We began with a nanobody of 116 residues, modelled against a DUF4224 domain-containing protein from Xanthomonadaceae. The target sequence may represent just one domain.

Target: MSTFTLTQTEVEELTGTPRAKLQLAWMVQYGIPAVMGRDGKVKVLRAAVEAKMMPGKGRVASGKTGPDLSQLKKAS

Starting design: EVQLVESGGGLVQPGRSLTLSCAASGFTDTIIIMGWYRQAPGKQRELVAAILSSVTYYADSVKGRFTISRDNAKNSIYLQMNSLRPEDTALYYCAAKSLGSTKMYWGQGTQVTVSS

The predicted pose of the binder on its target:
């Protein structure tokens, strides 16, 4: 099911519009590399979208859960 | 205010399945990335799976075993965890952010323990 580029359905759902020029503009707005193909459809690498998602590697975020203190306190 | 509420954790035997749920509320942006992180004792928190619209990402250690899904009507995500292994034992956190933002929101965590 996973493809190298996003499917047209995935692009439409992500951008909220079926219109290719607006889809491309949306990608530019969020810094996602994309091109208009010769078939008039937006092409975007799946990896480019994944890079915009969440930090992937062991990074401790600010918030309610601390790295060391949570290990000293057992979850209730 | 933004709130993330996890549920579904528990104690299960190796090879069994669990489904985690996370309900989100309070976001003002329409483009929200949601996902699951986990933290085992003595280890750094790691990304397990994430979803943006219908685009999904999985850590290599869980590919083929875990599935993330989203119910837009309930503003909720789910993590179906199959073929659980002892090394999946961790506190699992729901996380969310708006696309284009660096601010992460976190739930309180739900414990998953896989043990004989």
């Amino acid at each position: 099911m996973s493809t190298f580029t996003l499917t047209q359905t995935e692009v439409e759902e992500l951008t909220g519009t079926p219109r290719a020029k607006l889809q491309l503009a949306w990608m530019v707005q969020y810094g996602i590399p994309a091109v208009m193909g010769r078939d008039g459809k937006v092409k975007v690498l799946r990896a480019a979208v994944e890079a915009k998602m969440m930090p992937g590697k062991g990074r401790v975020a600010s918030g309610k859960t601390g790295p060391d203190l949570s290990q000293l306190k057992k979850a209730s | 205010e933004v709130q993330l509420v996890e549920s579904g954790g528990g104690l299960v035997q190796p090879g069994r399945s669990l489904t985690l749920s996370c309900a989100a509320s309070g976001f003002t942006d329409t483009i929200i990335i949601m996902g699951w992180y986990r933290q085992a004792p003595g280890k750094q928190r790691e990304l397990v799976a994430a979803i943006l619209s219908s685009v999904t990402y999985y850590a290599d250690s869980v590919k083929g075993r875990f599935t993330i899904s989203r119910d837009n009507a309930k503003n909720s995500i789910y993590l179906q965890m199959n073929s659980l292994r002892p090394e999946d034992t961790a506190l699992y956190y729901c996380a969310a952010k708006s696309l284009g933002s660096t601010k992460m929101y976190w739930g309180q965590g739900t414990q998953v323990t896989v043990s004989s």

Every structure and binding effect here came from computation, and none was measured. Residues are numbered sequentially along each chain, without an antibody numbering scheme.

The nanobody sat on a largely hydrophobic surface. Its Ile31 and Leu99 lay against target Trp26 and Tyr30, while its CDR2 covered target Leu6, Leu14, Val49 and Met53 and hydrogen-bonded to Glu13. Binder Ile33, Leu47, Ala95 and Met104 gathered around target Met54, and framework Tyr37 and Arg45 formed hydrogen bonds to the target backbone just beyond.

## Design 1: I31N and T102D

Binder Ile31, in CDR1, touched target Trp26 and Tyr30, whereas Thr102, in CDR3, had no stable partner. If tested, the double mutant should come out far ahead of the starting design, according to the prediction.

The pose shifted, and Asn31 stayed against Trp26 while hydrogen-bonding to Tyr30. Asp102 found no steady contact. The new bond was the likelier explanation, though the mutations were not separated. Both were kept, giving a new working design, meaning the best so far.

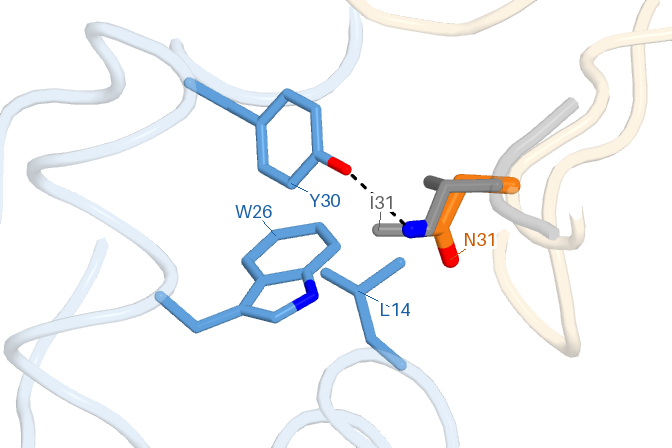
I31N beside target Leu14, Trp26 and Tyr30, with the old side chain gray, the new one orange and target residues blue. Throughout, dashed lines are the polar contacts of just the one model drawn; the text counts only contacts that most of the models share.

## Design 2: M104L

Met104, in CDR3, rested on target Pro55. With M104L installed, the nanobody was predicted to be a roughly equivalent binder.

Leucine met target Met54 instead, apparently trading one hydrophobic contact for another. The mutation was not kept.

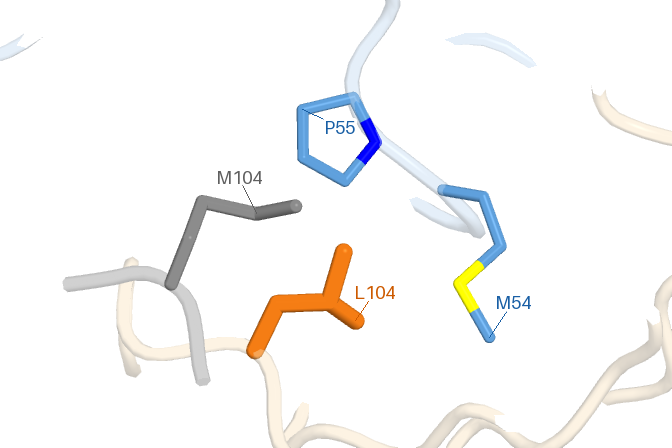
M104L with target Met54 and Pro55.

## Design 3: Y57F and K97L

Tyr57 in CDR2 lay against target Glu50, and Lys97 in CDR3 against target Pro55. This variant was computed to be a much weaker binder than the working design.

No reliable pose emerged, so contacts could not explain the loss. Both mutations removed polar groups, and either could have been responsible. Both were dropped.

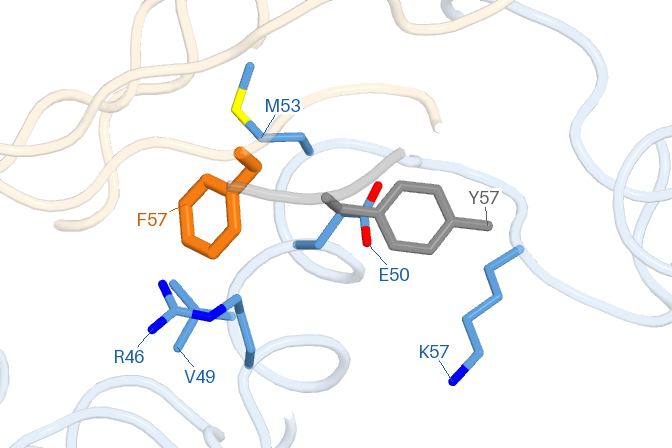
Y57F among target Arg46, Val49, Glu50, Met53 and Lys57.

## Design 4: L52M

The L52M variant was built from the working design, whose CDR2 Leu52 touched target Leu14 and Met53. Toward the target, it was the weaker binder in the prediction.

Methionine reached the same partners. Perhaps branched leucine fitted better than the more flexible chain, and leucine stayed.

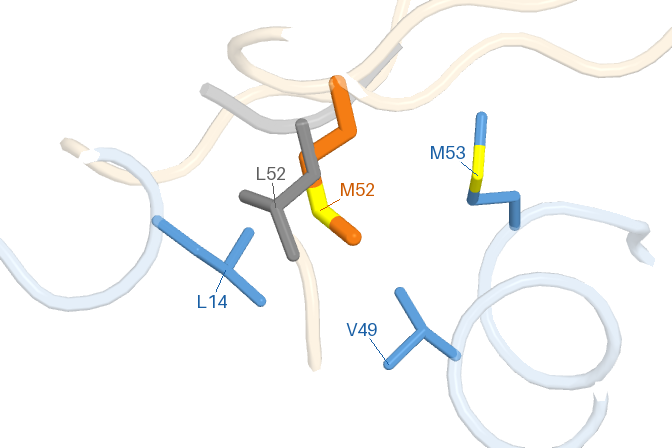
L52M near target Leu14, Val49 and Met53.

## Design 5: I33L

Ile33, in CDR1, leaned on target Met53. Applied to the working design, I33L yielded a binder predicted to be looser.

Leucine still touched Met53, but the pose moved, and binder Ala50 gained contact with that methionine while binder Leu52 lost it. Moving the side-chain branch may have disturbed the shared packing, and isoleucine was retained.

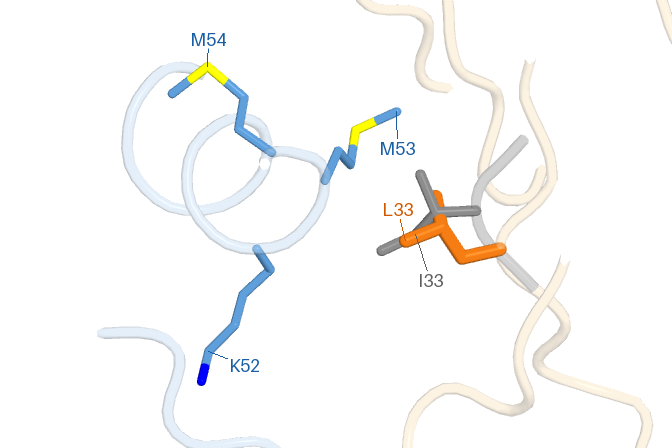
I33L beside target Lys52, Met53 and Met54.

## Design 6: G35N and L99F

Gly35 in CDR1 had no consistent target contact, while Leu99 in CDR3 met target Trp26 and Tyr30. If tested, this pair was expected to finish far behind the working design.

Phe99 additionally reached target Ile32 and Lys52, and Asn35 grazed target Met53, but binder Asn31 lost its hydrogen bond to Tyr30. Extra bulk at either site may have pushed the nanobody out of position. Neither mutation was kept.

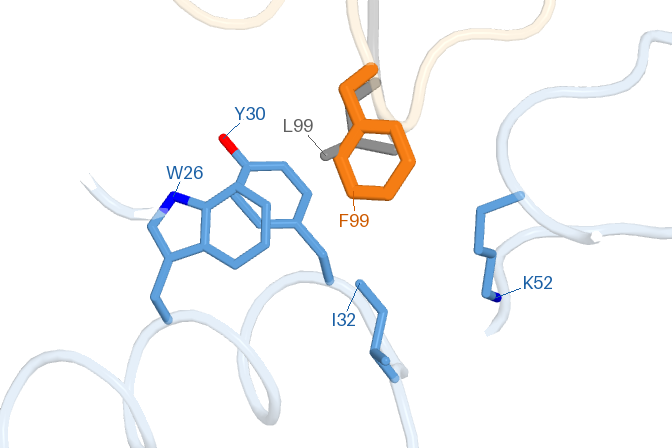
L99F among target Trp26, Tyr30, Ile32 and Lys52.

## Design 7: A50W

Ala50, in CDR2, only brushed target Met53 and Met54. With A50W installed, the nanobody was predicted to prove an inferior binder.

Tryptophan contacted both methionines and target Glu50, but binder Val55 left Met53 as the pose changed. The ring was probably too large to fit without displacing its neighbours, and it was set aside.

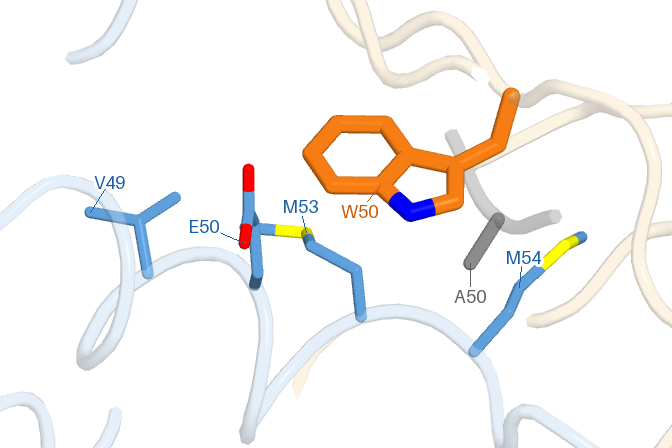
A50W with target Val49, Glu50, Met53 and Met54.

## Design 8: N31V

Binder Asn31 touched target Trp26 and hydrogen-bonded to Tyr30. The N31V variant was modelled as a weaker binder than the working design.

Valine touched both rings but could not supply the hydrogen bond, and binder Val55 slipped off target Met53. Because binder Asp102 was unchanged, this supported a role for Asn31 itself, which stayed.

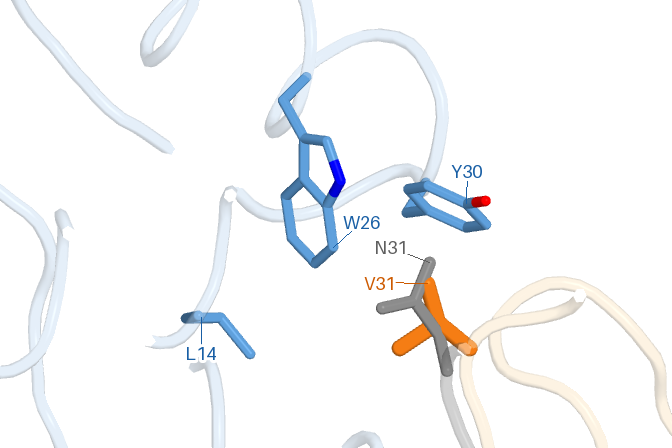
N31V beside target Leu14, Trp26 and Tyr30.

## Design 9: N31Q and I51E

This variant of the working design lengthened Asn31, the partner of target Trp26 and Tyr30, and replaced CDR2 Ile51, which scarcely reached target Met53. It was predicted to be by far the weaker binder.

Its placement was too uncertain to interpret. The longer amide may have spoiled the hydrogen bond, or glutamate may have put charge where the nanobody fold usually buries a hydrophobic residue. Both were discarded.

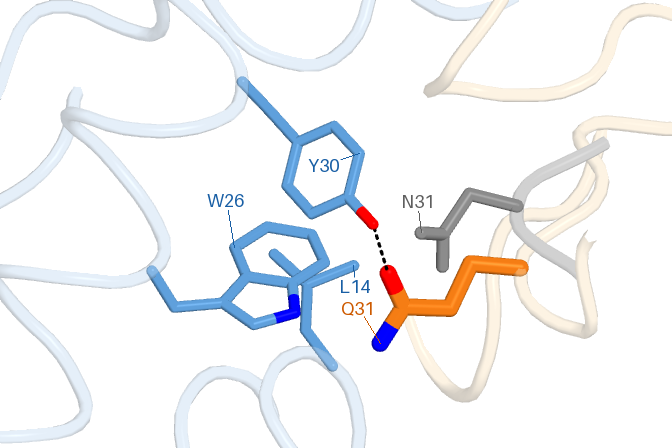
N31Q near target Leu14, Trp26 and Tyr30.

## Design 10: Y57S and L99I

Binder Tyr57 contacted target Glu50, and binder Leu99 contacted target Trp26 and Tyr30. Together, the mutations yielded a binder computed to be about equivalent to the working design.

Ser57 still met Glu50, while Ile99 held only Tyr30. This suggested that position 57 did not require a ring, although the two effects could have offset each other. The working design stood.

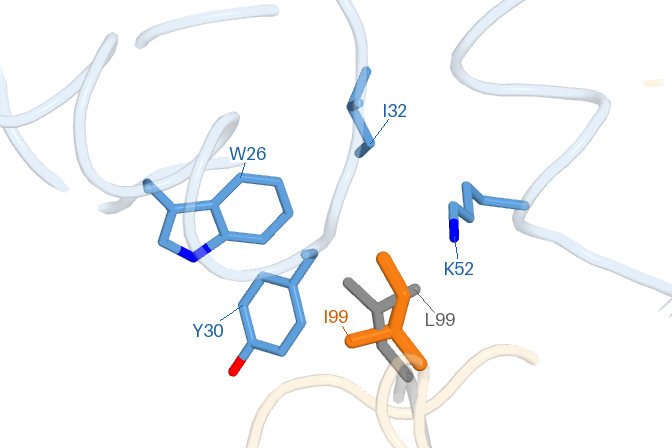
L99I with target Trp26, Tyr30, Ile32 and Lys52, the old binder overlaid on the new pose.

## Design 11: G100D

Gly100, in CDR3, lightly touched target Tyr30. If tested, G100D was expected to fall far behind the working design.

There was no dependable pose to explain why. The loop may have needed glycine's small size or backbone freedom, or tolerated charge poorly. Glycine remained.

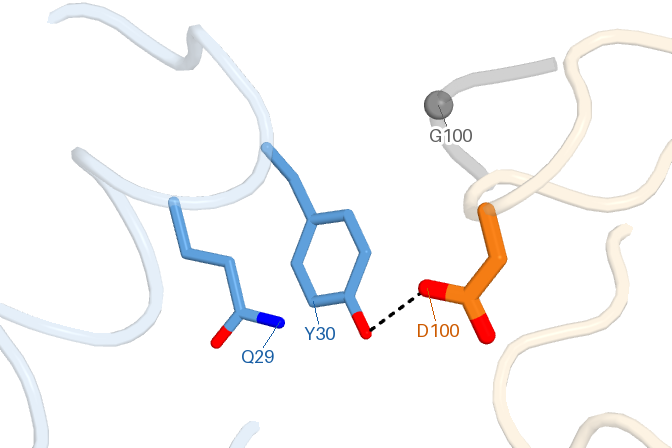
G100D near target Gln29 and Tyr30, the old binder overlaid on the new pose.

## Design 12: V55Y and Y57E

In CDR2, Val55 nestled against target Leu6, Val49 and Met53, and Tyr57 against target Glu50. With both mutations installed, the nanobody was predicted to be a greatly inferior binder.

Tyr55 spread onto target Glu10, Glu13 and Leu14, while Glu57 brought negative charge close to Glu50. Binder Ser54 lost its hydrogen bond to Glu13, and binder Ser53 left Leu14. Repulsion, crowding or both probably outweighed the added contacts, and the pair was dropped.

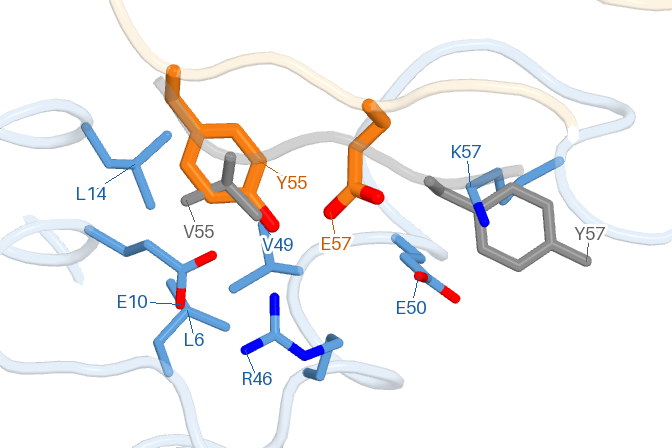
V55Y and Y57E among target Leu6, Glu10, Leu14, Val49 and Glu50.

## Design 13: L52M and M104Y

Binder Leu52 sat on target Leu14 and Met53, and binder Met104 on target Pro55. The double variant was modelled as a far weaker binder than the working design.

Both replacements kept those partners in a shifted pose, so the contacts explained little. L52M had been unfavorable alone, and the bulky tyrosine may have added to the cost. Neither went forward.

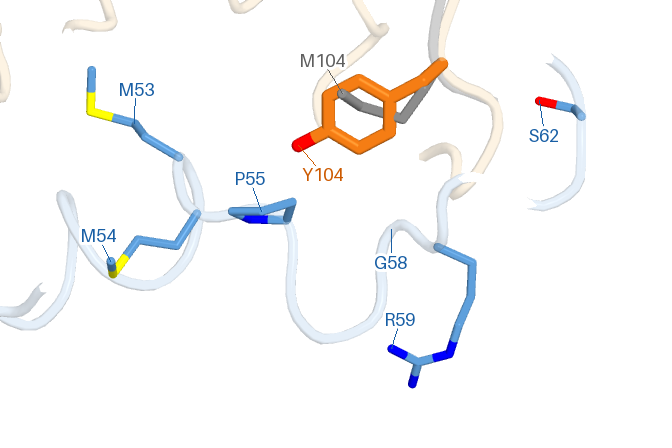
M104Y near target Met53, Met54, Pro55 and Arg59.

## Design 14: A50V

The A50V variant was built from the working design, where CDR2 Ala50 just grazed target Met53 and Met54. Toward the target, it was predicted to be the stronger binder.

Valine settled against Met53, plausibly filling a space too small for tryptophan. Binder Trp106 lost contact with target Pro67, as in several earlier designs, so that contact appeared dispensable. A50V joined the working design.

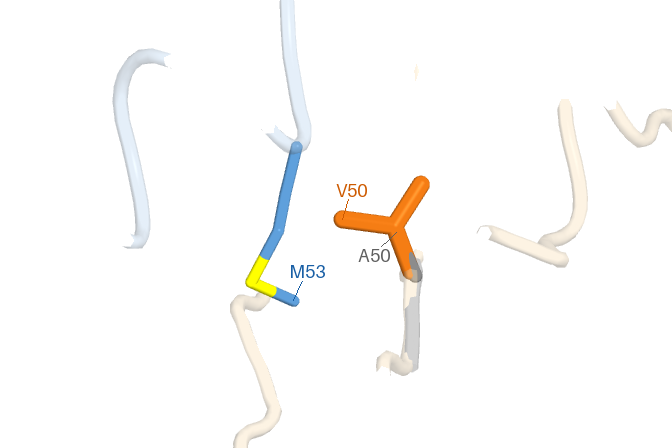
A50V beside target Met53, the old binder overlaid on the new pose.

## Design 15: K97N and G100S

In CDR3, Lys97 now skimmed target Lys52, and Gly100 skimmed target Tyr30. Applied to this design, the mutations yielded a binder predicted to be much looser.

No trustworthy pose was found, leaving the cause open. Each position had been changed in an earlier design with the same result, so either could have mattered. Neither mutation was retained.

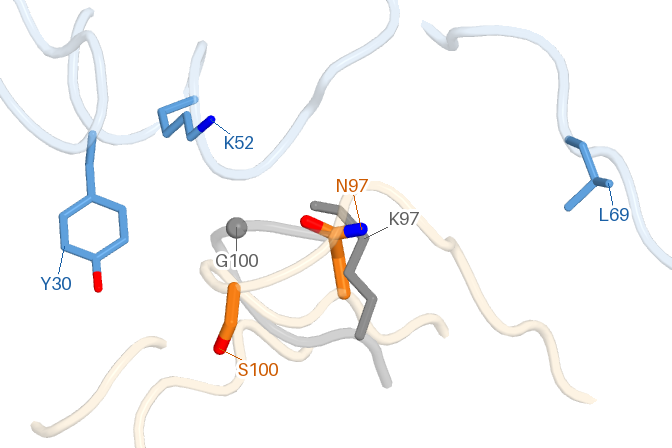
K97N and G100S with target Tyr30, Lys52 and Leu69.

## Design 16: I33V and S54K

Ile33 in CDR1 touched target Met53, and Ser54 in CDR2 hydrogen-bonded to target Glu13. If tested, this pair was expected to finish about level with the working design.

Val33 kept Met53, and Lys54 formed a salt bridge with Glu13, while binder Val55 lost target Val49. The salt bridge may have been worth little more than the bond it replaced, or lost packing may have cancelled a gain. The working design was unchanged.

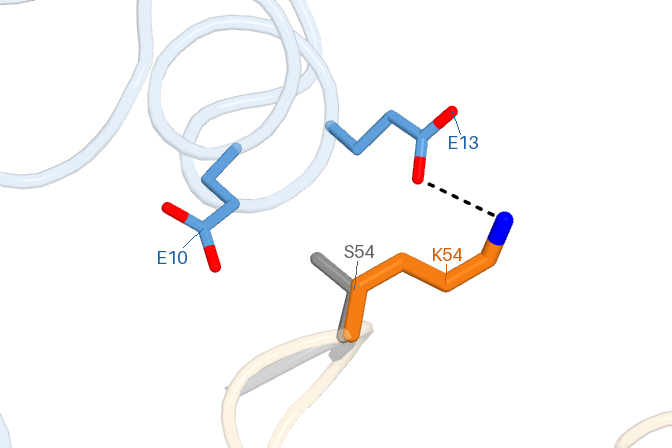
S54K beside target Glu10 and Glu13.

## Design 17: K97R

Lys97, in CDR3, made only glancing contact with target Lys52. With K97R installed, the nanobody was predicted to prove a superior binder.

In an adjusted pose, arginine hydrogen-bonded to the backbone of target Lys52 and Met53. Its longer reach and multiple hydrogen-bond donors probably suited those carbonyls better than lysine's single amino group. The mutation was kept.

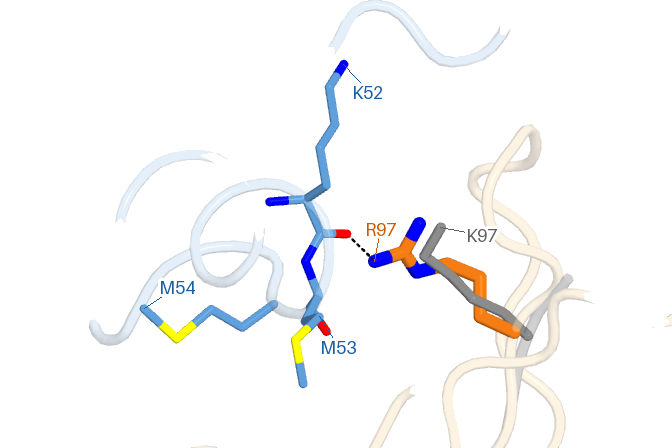
K97R with target Lys52, Met53 and Met54, the old binder overlaid on the new pose.

## What the predictions favored

The best design overall carried I31N, A50V, K97R and T102D. It had a confidently modelled interface and was predicted to bind far better than the start.

Final design: EVQLVESGGGLVQPGRSLTLSCAASGFTDTNIIMGWYRQAPGKQRELVAVILSSVTYYADSVKGRFTISRDNAKNSIYLQMNSLRPEDTALYYCAARSLGSDKMYWGQGTQVTVSS

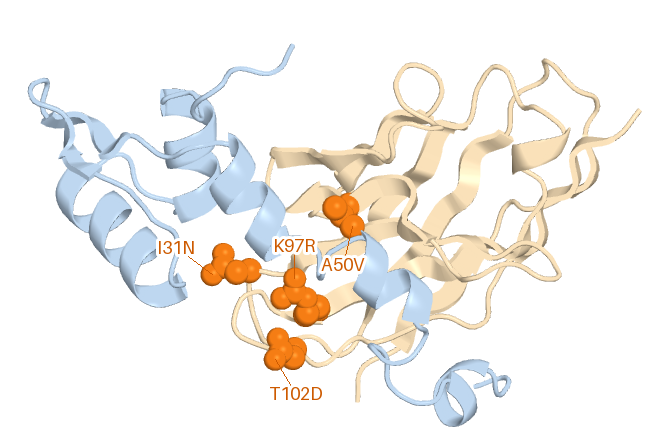
The final complex, with the target pale blue, the binder pale orange and side chains that differ from the start as orange spheres.

The predictions favored closely fitted hydrophobic side chains around target Met53, supplied by binder Ile33, Val50, Leu52 and Val55, with binder Leu47 and Tyr57 covering target Met54. At target Trp26 and Tyr30, they favored a short amide at binder position 31 and an aliphatic residue at 99. Hydrogen bonds completed the interface, from binder Ser53 and Ser54 to the region of target Glu13, and from binder Arg97 to the backbone of target Lys52 and Met53. Binder Asp102 came along without a demonstrated role.

The predictions argued against tryptophan at binder position 50, methionine at 52, leucine at 33 and replacing Gly100. Less certainly, because these came in pairs, they disfavored aromatic residues at 55, 99 and 104, an acid at 57 facing target Glu50, and neutral residues at 97. Touching more of the target was not enough, and predicted binding improved with modest changes that filled a small space or added a well-placed hydrogen bond.